# Side-chain replacements in a minibinder against a chemotaxis protein

The target is a chemotaxis protein from Pseudomonadota.

Target sequence: MTEEEVCAEGVAKIVVDLTGLLAALQSATIPGKPWQRQLLRDLDEADTHLQILRLTIAMNRRDDEVLSAARSLTSVLTRAASTIGRGRADQGTRDATRLLAGLAKELHARLEAYAE

Starting binder: MSLIDLFLSFVKELYEEKKKLKGGYAKAQKKMKKKARKELKAVAAAEAASENMSEEEKERRRQMLKILILFFENLVDEVLATEEEERRRRQ

The predicted pose of the binder on its target:
């Protein structure tokens, strides 16, 4: 397996994990309390950026549009994790949101290295 | 069955159980948490045995497992809480 194929495989695996964890959080977060509703809005925005990434990565693109989507995804999830971390959310929700942000950051870093 | 697919099936099972029960949730809470913890760990162990998984990916999956178990256990408590118990927690 070439170095380029290993890099592409690593990116794809992170995208699969992001997609799964995002779906889990969206599915299991009750739309009741204000912090829950805000989290769901942030996750919905994150999902928009993730779908752009999934499409563009499937097209084997490595341009500024891909990097912009990765940056936006990371920004939204980092903000969400920070907000949840200071709020009333249970530890599981806090940890899940933090992991999402970390995966997005890792994905963005890999995509930046790949584009260079 | 993936770790995420199993987690989502437990979330579905939780909401179906809530529809059936009219109170006395403590036994159901304990049973659901125990079952989910056992089965999520088993699926994660099977995934970790894959020869195609890098050490970085294995660590990510361990983090996901820990978080999903905690998240489900807290969800069980929230979903199966009585209306009165929920008011007390908010105050």
């Amino acid at each position: 397996m070439t170095e380029e194929e290993v890099c592409a495989e690593g990116v794809a695996k992170i995208v699969v994990d992001l997609t799964g964890l995002l779906a889990a959080l969206q599915s299991a977060t009750i739309p009741g309390k204000p912090w829950q509703r805000q989290l769901l809005r942030d996750l919905d925005e994150a999902d928009t950026h993730l779908q752009i990434l999934r499409l563009t990565i499937a097209m084997n693109r490595r341009d500024d549009e891909v990097l912009s989507a990765a940056r936006s995804l990371t920004s939204v999830l980092t903000r969400a994790a920070s907000t949840i971390g200071r709020g009333r959310a249970d530890q599981g929700t806090r940890d899940a949101t933090r992991l999402l942000a970390g995966l997005a950051k890792e994905l963005h870093a890999r995509l930046e290295a790949y584009a260079e | 069955m993936s770790l995420i697919d199993l987690f989502l099936s437990f979330v579905k099972e939780l909401y179906e159980e809530k529809k059936k029960l009219k109170g006395g949730y403590a036994k159901a809470q304990k049973k659901m948490k125990k079952k989910a913890r056992k089965e999520l760990k088993a699926v994660a162990a099977a995934e970790a045995a894959s020869e195609n998984m890098s050490e970085e990916e294995k660590e990510r999956r361990r983090q996901m497992l820990k978080i999903l178990i905690l998240f489900f256990e807290n969800l069980v408590d929230e979903v199966l809480a009585t209306e009165e118990e929920e008011r007390r927690r908010r105050q």

All structures and binding outcomes here are predictions from modeled complexes, not measurements.

## 1. E78→D

Is E78→D a stronger or weaker binder than the reference (the best design so far, initially the starting binder)? Much weaker, by prediction. On the binder's third helix, E78 lies against target I30 and hydrogen-bonds to target Q36. Aspartate keeps the charge but neither contact, probably because it is too short.

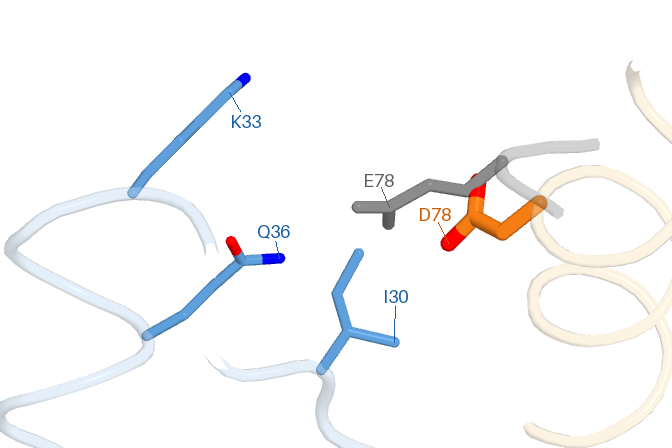
E78→D near target I30, K33 and Q36, with the old side chain gray, the new one orange and target residues blue. Only one of the repeated predictions is pictured each time, with dashes for its possible hydrogen bonds; a bond that most other predictions lack is treated as absent in the text.

## 2. F7→V/R60→D

Before I order F7→V/R60→D, does it hurt binding? Yes, predicted binding suffers badly, and the complex cannot be modeled reliably. In the reference, first-helix F7 covers target A24 and A28, while third-helix R60 touches target L103 and forms a salt bridge with D17. Shrinking the ring or putting an acid beside D17 could each be responsible.

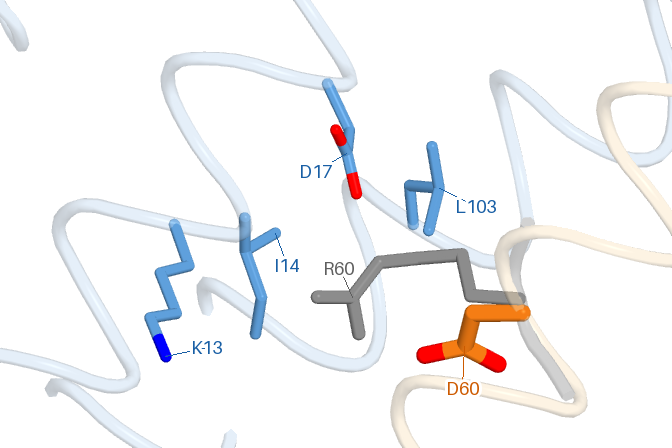
R60→D laid onto the reference pose, near target K13, I14, D17 and L103.

## 3. I4→L

What impact does I4→L have on binding strength? It is predicted to decrease. First-helix I4 rests against target G20, and leucine touches D17 as well. However, binder R60 trades its salt bridge with target D17 for one with E106 and nears the like-charged R110. The different branching may unsettle neighboring contacts.

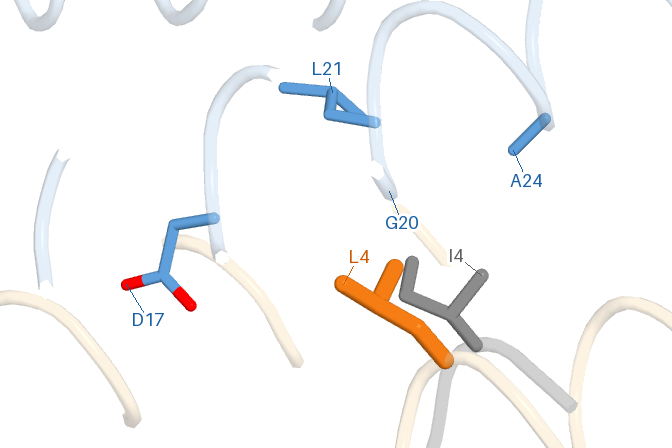
I4→L near target D17, G20, L21 and A24.

## 4. R61→L/L70→N

May I ask whether R61→L/L70→N reduces the binder's hold? Yes, the predicted hold drops sharply, leaving the pose uncertain. These third-helix replacements remove R61's salt bridge to target D17 and put a polar amide where L70 meets target Q91 and G92. Their effects cannot be separated.

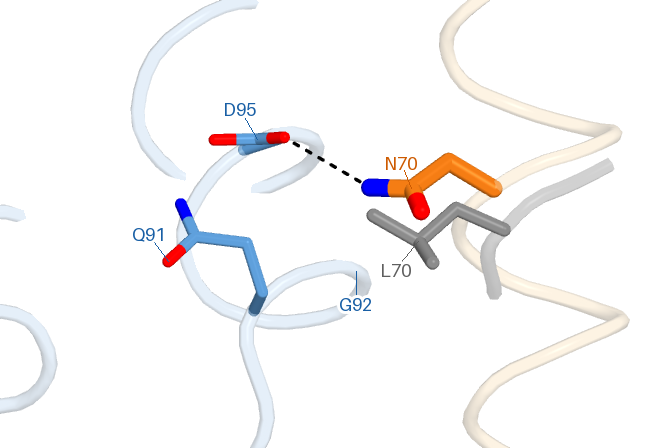
L70→N near target Q91, G92 and D95.

## 5. E56→T

Does E56→T bind more strongly or more weakly than the reference? More weakly, the prediction says. Third-helix E56 forms a salt bridge with target R110, though it also sits near the acidic E106. Short, neutral threonine makes no lasting contact, and binder N52 loses its backbone hydrogen bond to target K13. These losses may outweigh any relief from repulsion.

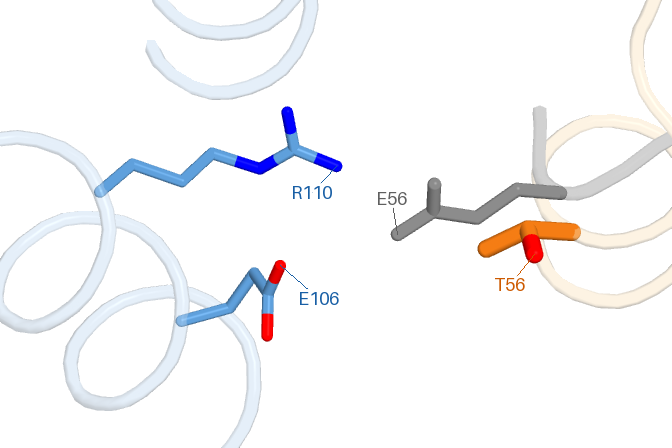
E56→T near target E106 and R110.

## 6. R61→N/R90→Y

If I order R61→N/R90→Y, should I expect binding to suffer? Yes, a large loss is predicted. Asparagine gives up R61's salt bridge to target D17, and binder N52 and E57 lose contacts with target K13. Binder position 90, late in the third helix, engages the target with neither side chain. The charged patch seems disturbed, but neither replacement is tested alone.

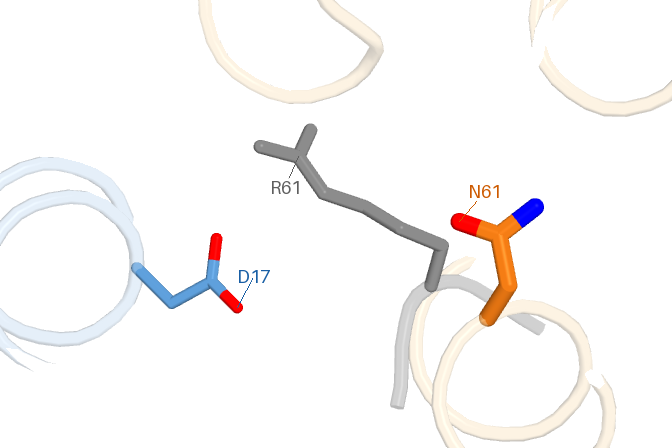
R61→N near target D17.

## 7. L8→F

How does L8→F affect binding strength? Predicted strength increases greatly, and this design becomes the reference. First-helix L8 only grazes target A23, A24 and S27, whereas phenylalanine sits firmly against them. A broad ring plausibly suits the shallow surface these small residues form. Binder F71 also gains target A24 and A96 while losing T93, and binder N74 loses its hydrogen bond to target D90.

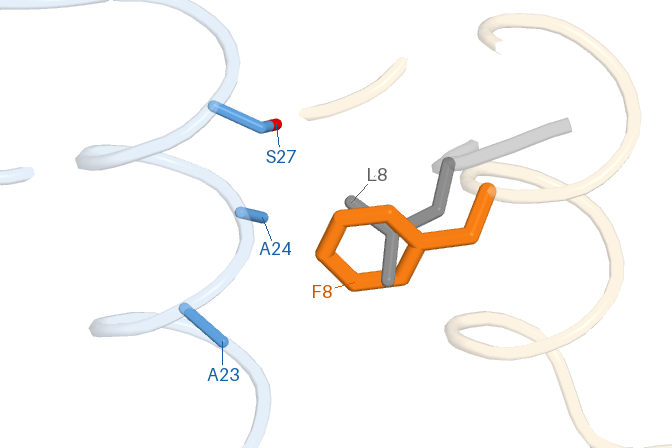
L8→F near target A23, A24 and S27.

## 8. R60→H

Might R60→H loosen the binder's hold? Yes, the computed hold is greatly reduced, and no dependable pose emerges. Arginine spans target D17 and L103, offering both a positive charge and a long hydrocarbon stem. Histidine is shorter and mostly neutral, so it probably cannot fill either role.

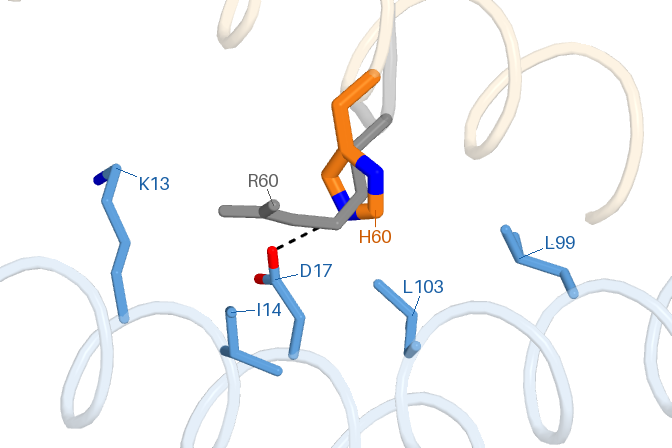
R60→H near target K13, I14, D17, L99 and L103.

## 9. F71→Y

Is F71→Y stronger or weaker than the reference? It is predicted to be far weaker, with no trustworthy placement on the target. Third-helix F71 nestles among target A24, L25, A28, G92 and A96. Tyrosine's hydroxyl adds length and polarity that this largely nonpolar pocket probably cannot accommodate.

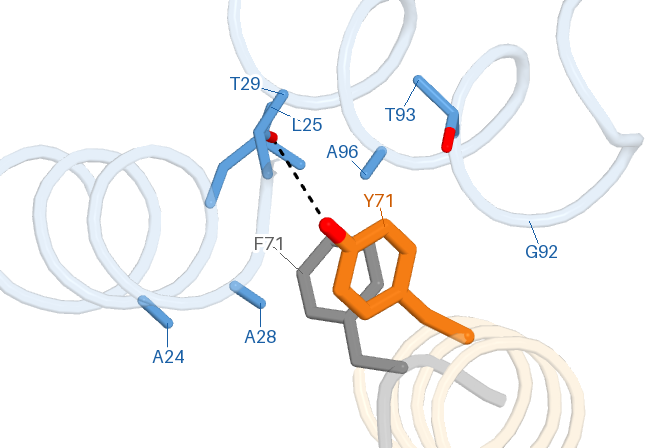
F71→Y near target A24, L25, A28, T29, G92, T93 and A96.

## 10. A48→I/R61→K

Before A48→I/R61→K goes on my order sheet, does it hurt binding? No, it is predicted to help, and both replacements carry into the new reference. Second-helix position 48 has no persistent target contact before or after. Lysine at 61 keeps the positive charge but drops the salt bridge to target D17, so that bridge appears dispensable. Binder N74 regains its hydrogen bond to target D90, but the contacts do not clearly explain the gain or assign it to either replacement.

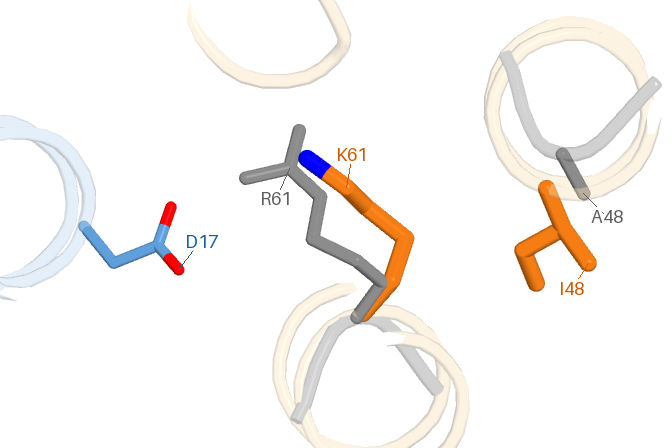
R61→K, from the A48→I/R61→K design, near target D17.

## 11. L68→P/E78→Q

What does L68→P/E78→Q do to binding strength? Predicted strength falls steeply, and the modeled pose is unreliable. In the reference, binder L68 just brushes target A24, and E78 leans on target I30. Proline could disrupt the third helix, which carries most of the interface, while glutamine removes a charge. The proline is a plausible cause, but it is not isolated.

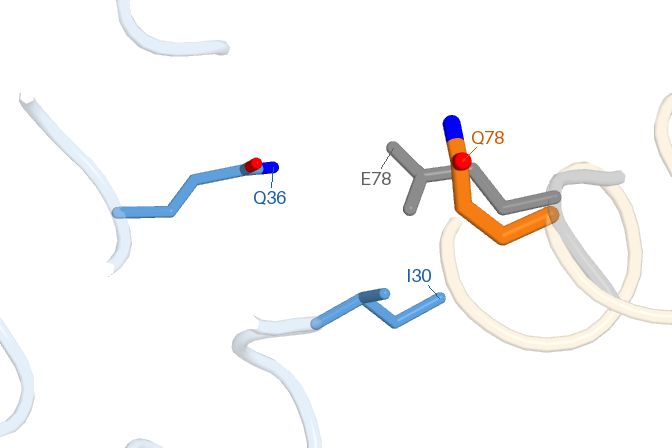
E78→Q laid onto the reference pose, near target I30 and Q36.

## 12. F8→Y

Would you mind telling me whether F8→Y reduces the hold? Yes, the expected hold is much weaker. Tyrosine still touches target A23 and S27 and adds a hydrogen bond to the A23 backbone, but it loses phenylalanine's contact with A24. The new bond apparently does not repay the cost of bringing a hydroxyl onto this surface.

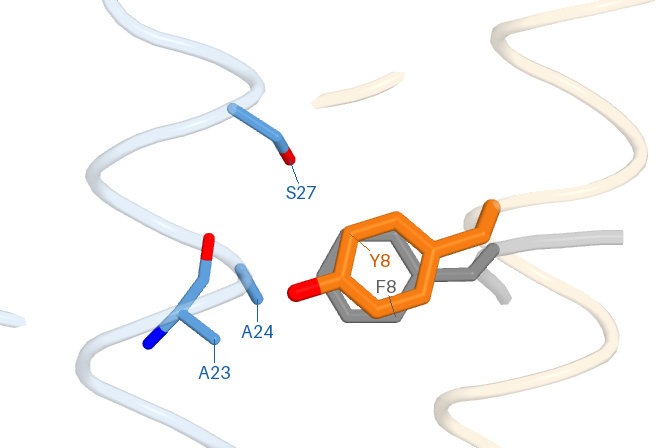
F8→Y near target A23, A24 and S27.

## 13. I4→T

Is I4→T a stronger or weaker binder than the reference? Far weaker, as modeled. Threonine still meets target G20, and binder K61 even gains a salt bridge to target D17, so the contacts do not explain the loss. Glycine leaves the target backbone exposed, and isoleucine may cover it better than a smaller, polar residue.

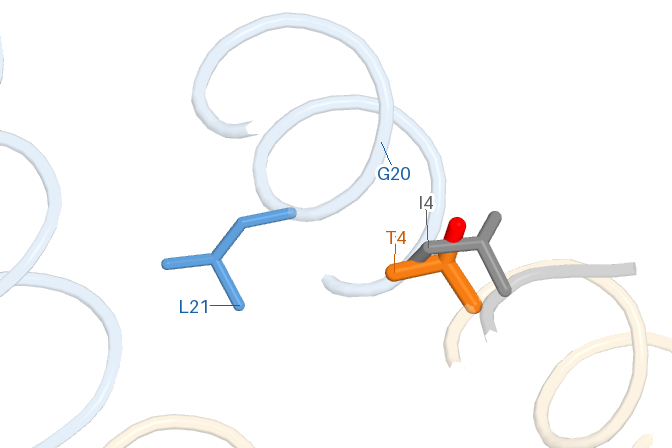
I4→T near target G20 and L21.

## 14. F8→Y/L75→V

Before ordering F8→Y/L75→V, should I worry about binding? Yes, it is predicted to suffer greatly. Tyrosine here touches target A23 and A24 but loses S27. On the third helix, valine settles against target A28, where L75 only skims S27, A28 and I30. Since F8→Y alone already causes a large predicted loss, valine's own effect remains unclear.

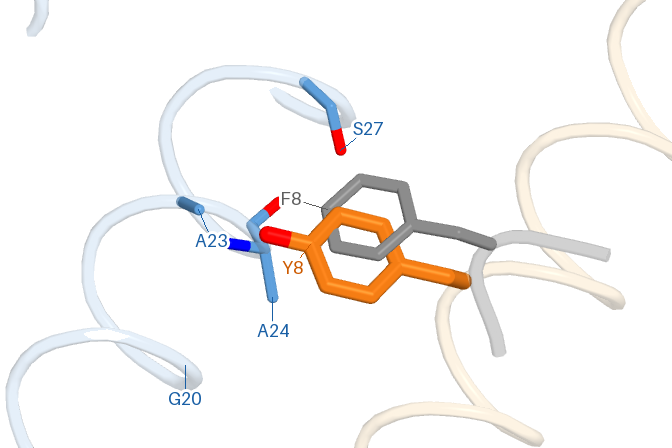
F8→Y near target G20, A23, A24 and S27.

## 15. E57→D/L75→M

What is the impact of E57→D/L75→M on binding strength? The computed strength decreases. Third-helix D57 preserves glutamate's salt bridge to target K13. Methionine, like leucine, lightly touches target S27 and A28, but it misses I30, and binder L70 loses target Q91. Looser packing may contribute, though either replacement could be the cause.

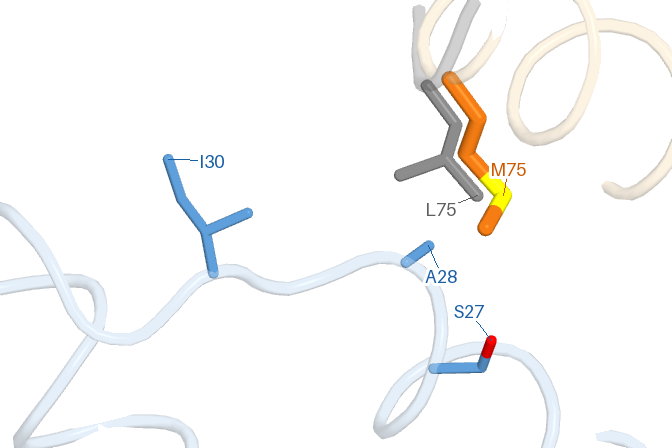
L75→M near target S27, A28 and I30.

## 16. F71→L

May I ask whether F71→L weakens the hold? No, the predicted hold becomes firmer, making this design the reference. Leucine keeps target L25, A28 and G92 while giving up A24 and A96, and binder E78 recovers its hydrogen bond to target Q36. Together with the tyrosine result, this suggests a tight nonpolar pocket where a smaller side chain seats more comfortably.

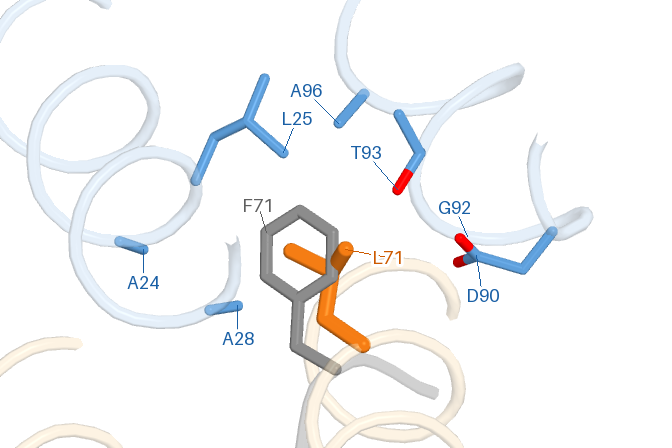
F71→L near target A24, L25, A28, D90, G92, T93 and A96.

## What does this target want from a binder?

The best design overall carries L8→F/A48→I/R61→K/F71→L. Its interface is modeled with confidence, and it is predicted to bind far better than the starting binder.

Final binder: MSLIDLFFSFVKELYEEKKKLKGGYAKAQKKMKKKARKELKAVAAAEIASENMSEEEKERKRQMLKILILLFENLVDEVLATEEEERRRRQ

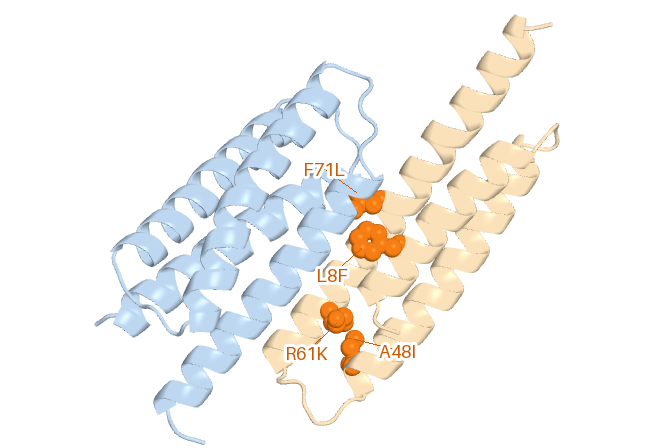
The final complex, with the target pale blue, the binder pale orange and side chains that differ from the start as orange spheres.

The predictions favor nonpolar cover for the target's small helical residues. On the binder's first helix, that means isoleucine at 4 over G20 and phenylalanine at 8 over A23, A24 and S27, with F7 alongside. On the third helix, leucine at 71 suits target L25, A28 and G92. Binder M64, I67, L70 and L75 extend this surface, although none is tested alone.

Around it, the predictions favor long charged side chains: binder R60 reaching target D17 and L103, E78 reaching target I30 and Q36, and glutamate over threonine at 56. Binder E57 with target K13, and binder N74 with target D90, complete the modeled rim.

The predictions argue against tyrosine at 8 or 71, leucine or threonine at 4, shorter side chains at 60 or 78, and probably proline within the third helix. An added hydrogen bond or salt bridge does not by itself ensure better predicted binding.